Client: The target is an AsnC-family transcriptional regulator from Rhodobacterales, possibly just one domain: MRCVFVNIRCKPGTSYKVAEDIALREFHSELYSTSGPFDLLLKLYISDKDDVGKFINENLLQIPNIERTETTLTFKAF

The starting antibody Fv is: VH: EVQLQQSGAELVRPGALVKLSCKASGFTITDYSMHWVKQRPEQGLEWIGWIYASSGRTIYDPRFRGKASITADTSSNTAYLQLSSLTSEDAAVYYCATLRLSYDNPKSYWGQGTTLTVSA VL: DIQMTQSPSSLFASLGGKVTITCKASQDVYSYLAWFQHKPGKGPRLLIHYAEVLAPGIPSRFSGSGSGRDYSFSISNLEPEDIATYYCLQAVKLRTFGGGTKLEIK

Here is the predicted structure of the unmutated complex.
């Protein structure tokens, strides 16, 4: 299993609605609203056997009001 | 201790409406989604839908739109399933659940089930 | 909608034996797949989540594997308490149960 972080930029005024849409799918480990250039930070786990980009495209980017995402793959937790 | 306590068995007539309840203790329903599941003996488990109690937002399986209505009362920490225009196909056991199937912190709590009988 | 095809629909097995149940999804579910045990009069019990991870308190004789669209669940060293109906559940897009597998032990 690989831990993945996704920064999410939402259409103005929609970030809490997007957060609900993500939370309800319940594939996430953690989800936070954030300051800065993005509105939400998503933590999830994806199997090494699965395509991260395909997962994001098919299951996250299909949620209304997401403008863009930036995905950070992790290698090691300390 | 987490517990989901469902209302008792119901015997109703075709065409009627029924409202089933699911009271949570040991957690606050606004922190979770509350799911409803239908179980007929020969048909297995069918997911009906869920409610996010903090906002009241619901999502349903398309097969249950127009049949099921899920609500929550946060002051009583209770979720509800309303079934309308009852037919024999609605006779089943109905479970409420809080489900979180995340990799690192799974939660699966289920009520005891409520039997619904629809008599002609 | 994601359809889940579970097989077989029923099984007979011997105590101490092993059984395997499969679920095939109509599209990728990315290991967001769980296995439940259901006995009459009780709510379902979570056995496996994330395709292969044992739920807390579940014995290691239960196991899961698979990826993409194809998932397997096995019970080894069968015990009388394992008489139940077993279901897969996909959790990537809404929720969909498989059709179930009724396990009988002779």
């Amino acid at each position: 299993m690989r831990c993945v972080f996704v920064n999410i930029r939402c259409k103005p005024g929609t970030s809490y609605k997007v957060a609900e849409d993500i939370a309800l799918r319940e594939f996430h480990s953690e989800l936070y609203s954030t300051s800065g250039p993005f509105d939400l930070l998503l933590k999830l786990y994806i199997s090494d056997k699965d395509d991260v980009g395909k997962f994001i495209n098919e299951n996250l980017l299909q949620i209304p009001n997401i403008e863009r995402t930036e995905t950070t793959l992790t290698f090691k937790a300390f | 201790e987490v517990q989901l306590q469902q209302s008792g068995a119901e015997l109703v007539r075709p065409g009627a409406l029924v409202k089933l309840s699911c009271k949570a203790s040991g957690f606050t329903i606004t922190d979770y989604s509350m799911h409803w599941v239908k179980q007929r003996p020969e048909q297995g488990l069918e997911w009906i839908g869920w409610i996010y109690a903090s906002s009241g937002r619901t999502i349903y399986d398309p097969r249950f739109r127009g049949k099921a209505s899920i609500t929550a009362d946060t002051s009583s920490n209770t979720a509800y399933l309303q079934l309308s225009s009852l037919t024999s196909e609605d006779a089943a056991v109905y479970y409420c659940a809080t489900l979180r199937l995340s990799y690192d912190n799974p939660k699966s709590y289920w009520g005891q089930g409520t039997t619904l009988t629809v008599s002609a | 909608d994601i359809q889940m095809t579970q097989s077989p629909s029923s099984l007979f097995a011997s105590l101490g034996g092993k059984v395997t149940i499969t679920c095939k999804a109509s599209q990728d579910v990315y290991s967001y797949l769980a296995w439940f045990q259901h006995k009459p009069g009780k709510g379902p019990r979570l056995l496996i989540h994330y395709a292969e991870v044992l739920a807390p308190g579940i014995p290691s004789r239960f196991s899961g594997s698979g990826s993409g669209r194809d998932y397997s669940f096995s019970i080894s060293n069968l015990e009388p308490e394992d008489i139940a109906t077993y279901y897969c559940l996909q959790a990537v897009k809404l929720r969909t149960f498989g059709g179930g597998t009724k396990l009988e032990i002779k």

How does it sit?

Consultant: The structures and outcomes here are all predicted, and none is measured. Numbering is sequential along each chain. VH Trp50, Tyr52 and Arg57 gather around the target's helical Leu24, while VH Tyr103 and Asp104 lie against its Tyr45. VL Tyr30 and Tyr32 meet target Phe55, and VL Tyr50 covers target Met1 and Tyr45. Salt bridges join VH Arg57 to target Asp21, VL Asp28 to Lys54, and VL Arg95 to Glu26.

Client: What does VL Tyr30→Thr do?

Consultant: Predicted affinity falls. This CDR-L1 tyrosine rests on target Asp50, Lys54 and Phe55 and hydrogen-bonds to Glu58. Threonine loses Lys54 and Glu58, probably because it is too short, and VL Asp28 ends up near the like-charged target Asp50.

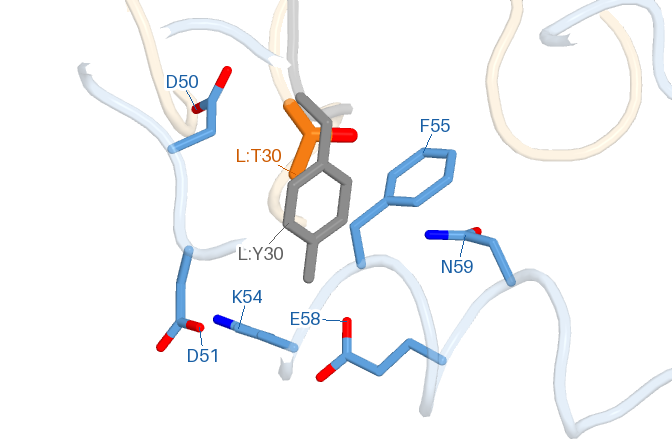
VL Tyr30→Thr beside target Asp50, Lys54, Phe55 and Glu58, with the old side chain gray, the new one orange and target residues blue. In every panel, a dashed line is a polar contact in that particular model; the description keeps to bonds found in a majority of the models.

Client: And VH Tyr52→Phe, in CDR-H2?

Consultant: It is predicted to be tolerated. The ring leaves target Glu20 but stays on Leu24, which VH Ile59 now also touches. The hydroxyl seems dispensable, but the parent keeps tyrosine.

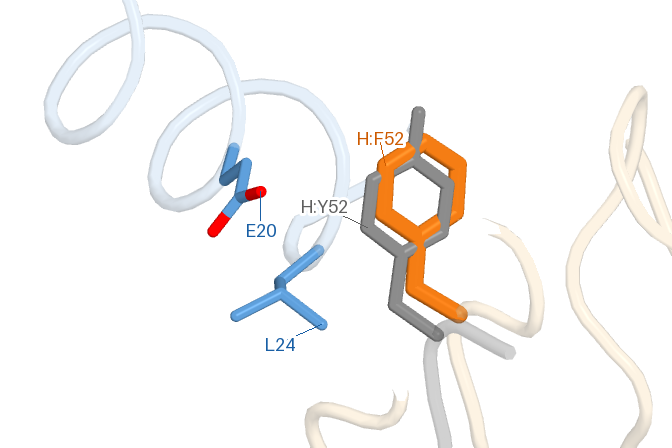
VH Tyr52→Phe with target Glu20 and Leu24.

Client: What about VH Tyr52→Trp + VL Tyr30→Arg?

Consultant: The pair is expected to reduce affinity sharply. Tryptophan trades target Leu24 for Ala23. Arginine forms a salt bridge with target Glu58 but gives up the packing on Asp50, Lys54 and Phe55. VL Asp28 also loses its salt bridge, and VL Tyr32 its hydrogen bonds to the target backbone. Either substitution could be responsible.

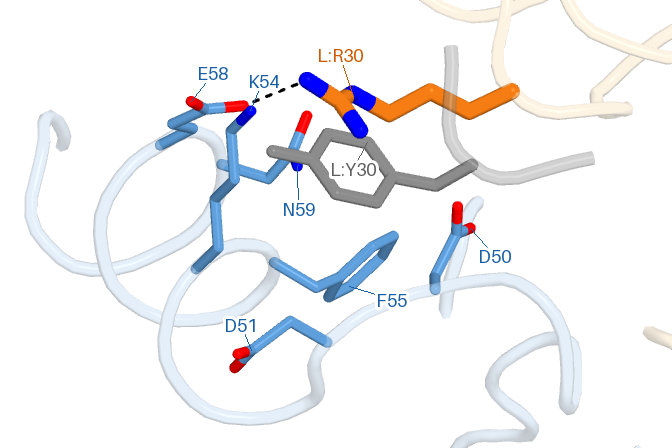
VL Tyr30→Arg with target Asp50, Lys54, Phe55 and Glu58.

Client: How does VL Tyr32→Phe fare?

Consultant: The predicted effect is positive, and this becomes the parent. The CDR-L1 ring still lies against target Phe27 and Phe55, without tyrosine's hydrogen bonds to the backbone of Phe27 and Tyr45. Perhaps those bonds fail to repay the cost of stripping water from the hydroxyl.

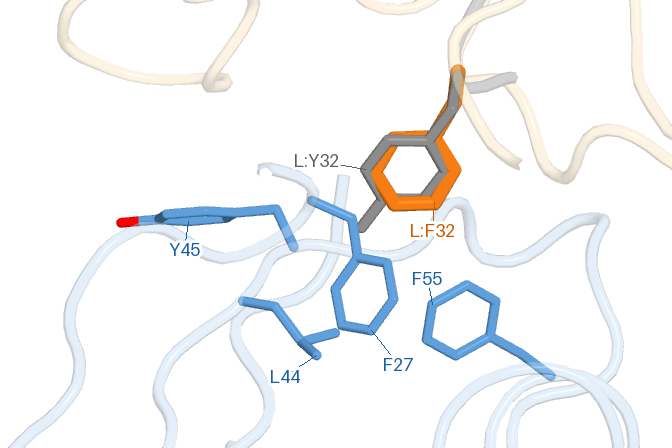
VL Tyr32→Phe among target Phe27, Tyr45 and Phe55.

Client: From that parent, what happens with VH Arg57→Lys?

Consultant: Predicted affinity holds steady, so the parent stands. Here the CDR-H2 arginine forms salt bridges with target Glu20 and Asp21. Lysine loses them and sits near the positive Lys17, though it still touches Leu24. These bridges may add little overall.

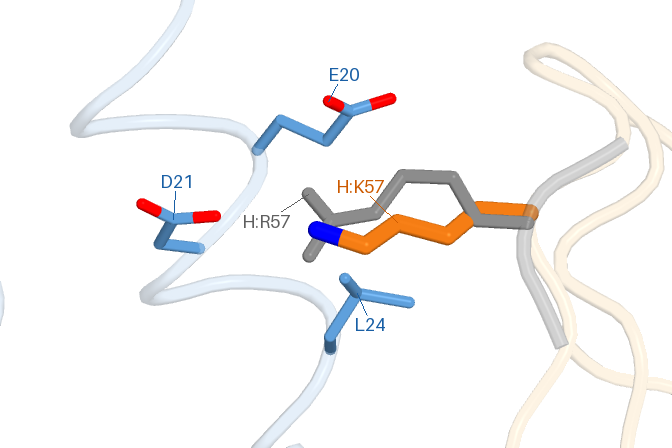
VH Arg57→Lys with target Glu20, Asp21 and Leu24.

Client: And VL Glu52→Ala, in CDR-L2?

Consultant: The predicted effect is neutral. Glutamate only grazes target Met1, and alanine has no lasting contact, so there is apparently little to lose. Glutamate stays.

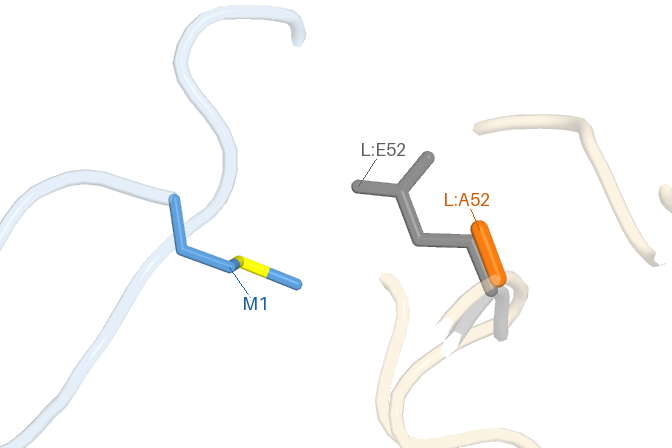
VL Glu52→Ala near target Met1.

Client: What does VH Leu99→Ile bring?

Consultant: No real change is predicted, and it is not kept. Both side chains merely brush target Glu26 from CDR-H3. VL Tyr50 loses its hydrogen bond to the backbone of target Tyr45, at no evident cost.

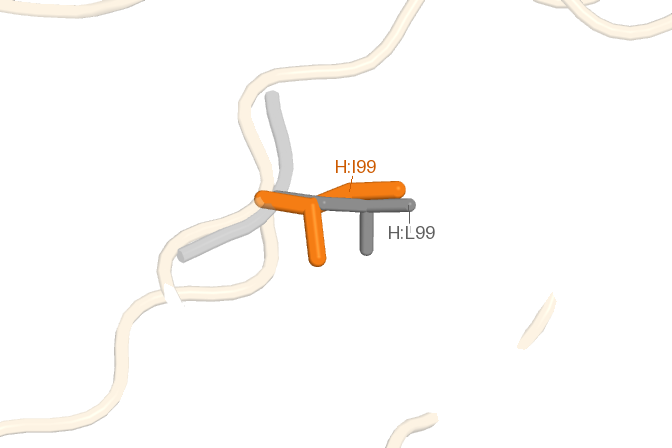
VH Leu99→Ile, with no target residue near enough to draw.

Client: What about VH Asp104→His, in the same loop?

Consultant: This step is predicted to be tolerated, without displacing the parent. Aspartate hydrogen-bonds to target Ser29 but lies near the like-charged Glu30. Histidine instead packs against target Tyr45 and hydrogen-bonds to it, while VH Arg100 loses its bonds to the backbone of His28 and Ser29. Gains and losses may cancel.

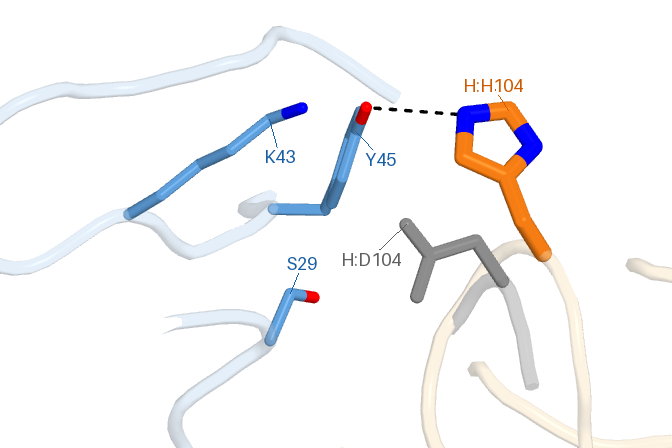
VH Asp104→His with target Ser29, Lys43 and Tyr45.

Client: And VH Tyr103→Thr + VL Phe32→Arg?

Consultant: Predicted affinity is about level, so neither carries forward. Threonine gives up tyrosine's packing on target Met1 and Tyr45. Arginine keeps Phe55 and swaps packing on Phe27 for hydrogen bonds to the backbone of Phe27 and Tyr45. Meanwhile, VH Ser102 gains contact with target Glu26 and Phe27, and VH Trp50 and Tyr52 leave Leu24. With so much rearranged, neither substitution can be judged alone.

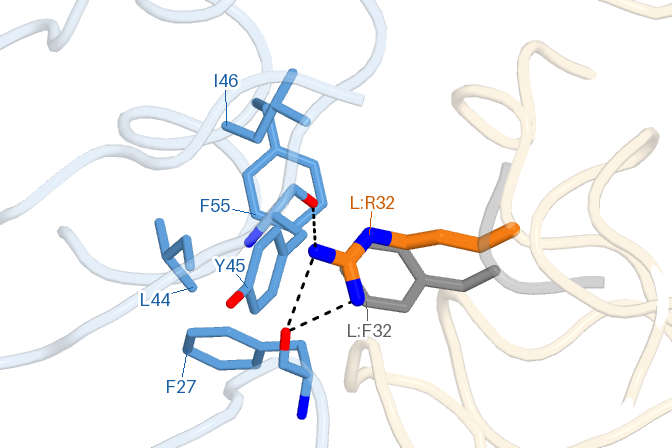
VL Phe32→Arg with target Phe27, Tyr45 and Phe55.

Client: How about VH Ser33→Leu + VL Tyr30→Phe?

Consultant: Together they are expected to enhance affinity, and both enter the parent. In CDR-H1, serine hydrogen-bonds to target Glu26. Leucine bonds to it through its own backbone and adds packing on Leu24 and Glu26. Phenylalanine retains target Asp50, Lys54 and Phe55 without the bond to Glu58, and VH Ser55 loses its bond to Glu20. Extra nonpolar contact may explain the gain, but the credit cannot be divided.

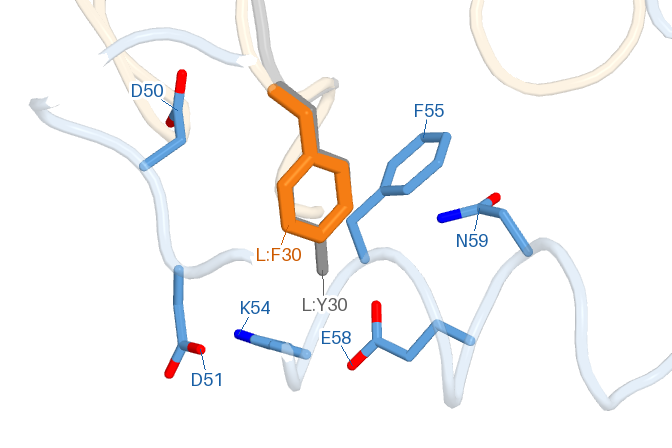
VL Tyr30→Phe against target Asp50, Lys54 and Phe55.

Client: What is the effect of VL Ser31→Arg, in CDR-L1?

Consultant: It is predicted to be damaging, so serine stays. Serine hydrogen-bonds to target Asp50, whereas arginine lies against it without forming a salt bridge. VL Tyr50 comes off target Tyr45, and VL Asp28 nears Asp50. The long side chain probably disturbs its neighbors.

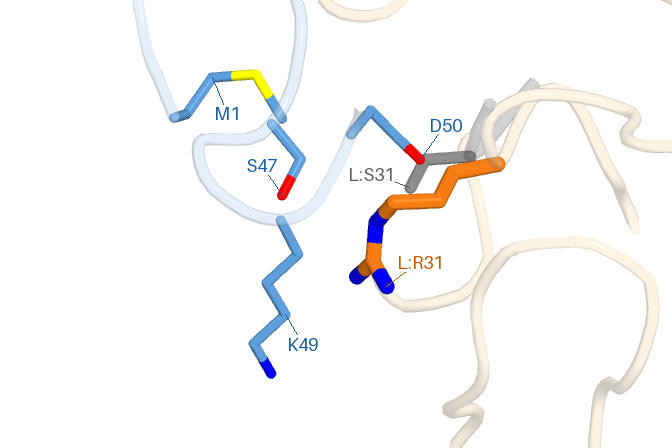
VL Ser31→Arg with target Ser47, Lys49 and Asp50.

Client: And VH Tyr52→Ile?

Consultant: Predicted affinity falls, and the parent is unchanged. Isoleucine still touches target Glu20 and Leu24, and VH Ser55 even regains its bond to Glu20, so the contacts don't explain the drop. Since phenylalanine is tolerated, a flat ring of that size may fit better than a branched chain.

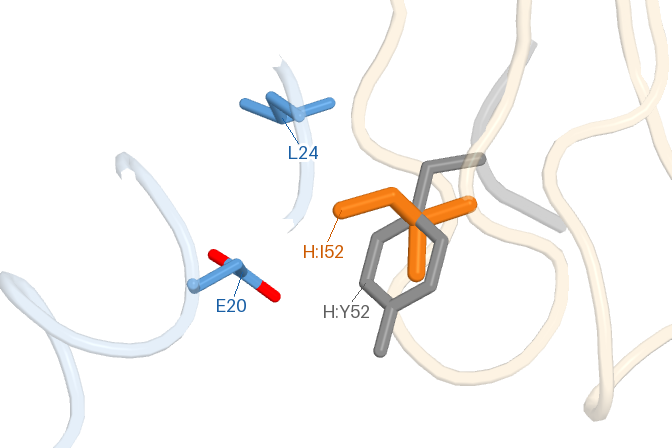
VH Tyr52→Ile with target Glu20 and Leu24.

Client: What does VL Phe32→Trp do?

Consultant: The predicted effect is negative, so phenylalanine remains. Tryptophan keeps target Phe27 but loses Phe55, and VH Leu33 loses its backbone bond to Glu26. The broad, rigid double ring may fit this space poorly.

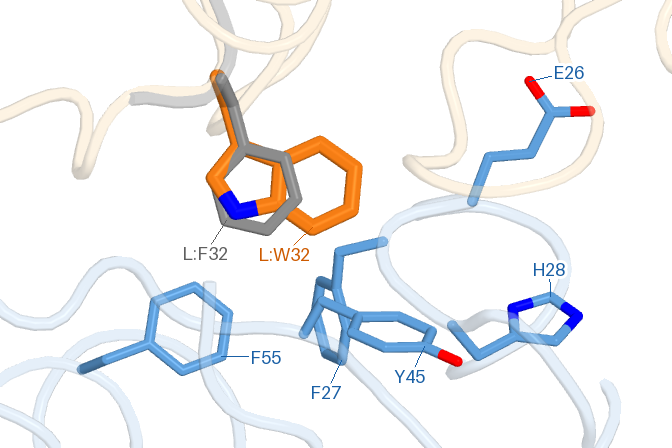
VL Phe32→Trp with target Glu26, Phe27 and Phe55.

Client: What about VL Tyr50→Met, in CDR-L2?

Consultant: It is predicted to be advantageous and joins the parent. Tyrosine covers target Met1 and Tyr45 and bonds to the Tyr45 backbone; methionine retains only Met1. Lost contacts don't explain a gain, though a flexible, nonpolar chain may settle here more easily.

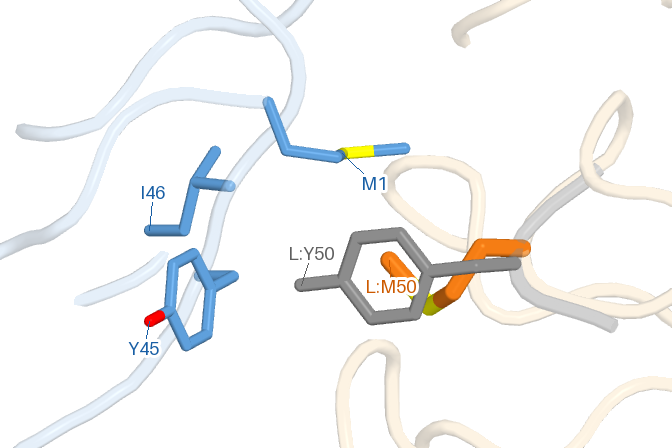
VL Tyr50→Met with target Met1, Tyr45 and Ile46.

Client: And VH Arg100→Lys, in CDR-H3?

Consultant: Predicted affinity barely moves, and arginine stays. Its hydrogen bonds to the backbone of target His28 and Ser29 give way to lysine's packing on Glu26 and His28, apparently an even exchange.

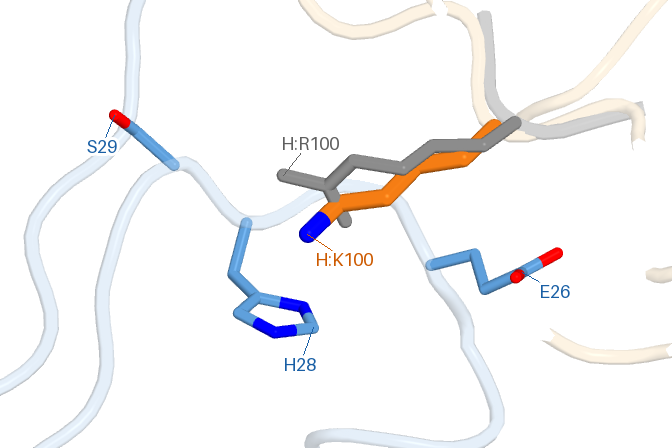
VH Arg100→Lys with target Glu26, His28 and Ser29.

Client: Which design is best overall?

Consultant: The one carrying VH Ser33→Leu + VL Tyr30→Phe + VL Tyr32→Phe + VL Tyr50→Met. Its predicted affinity is far above the starting design's, and its interface is modelled with confidence: VH: EVQLQQSGAELVRPGALVKLSCKASGFTITDYLMHWVKQRPEQGLEWIGWIYASSGRTIYDPRFRGKASITADTSSNTAYLQLSSLTSEDAAVYYCATLRLSYDNPKSYWGQGTTLTVSA VL: DIQMTQSPSSLFASLGGKVTITCKASQDVFSFLAWFQHKPGKGPRLLIHMAEVLAPGIPSRFSGSGSGRDYSFSISNLEPEDIATYYCLQAVKLRTFGGGTKLEIK

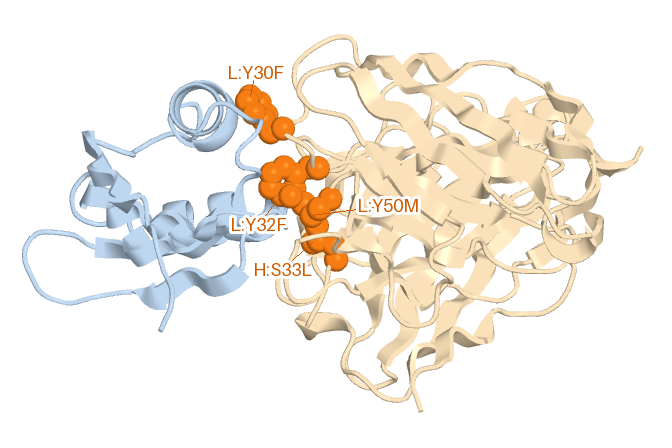
The whole final complex, with the target pale blue, the binder pale orange and side chains that differ from the start as orange spheres.

Client: So what does this target want from a binder?

Consultant: The predictions favor well-fitted nonpolar side chains on its hydrophobic patches. Target Phe27 and Phe55 suit phenylalanine at VL 32, with a second ring at VL 30 spanning Phe55 and Lys54. Target Leu24 suits tyrosine or phenylalanine at VH 52, beside VH Trp50 and Leu33, although that leucine is only assessed in a pair. Target Met1 suits methionine at VL 50.

Among the polar contacts, the predictions favor keeping the small VL Ser31 bonded to target Asp50, while VH 57, 100 and 104 each tolerate an alternative. The salt bridges from VL Asp28 and Arg95 are present in the final model but not directly tested. The predictions argue against threonine at VL 30, arginine at VL 31, tryptophan at VL 32, isoleucine at VH 52, and combining VH Trp52 with VL Arg30.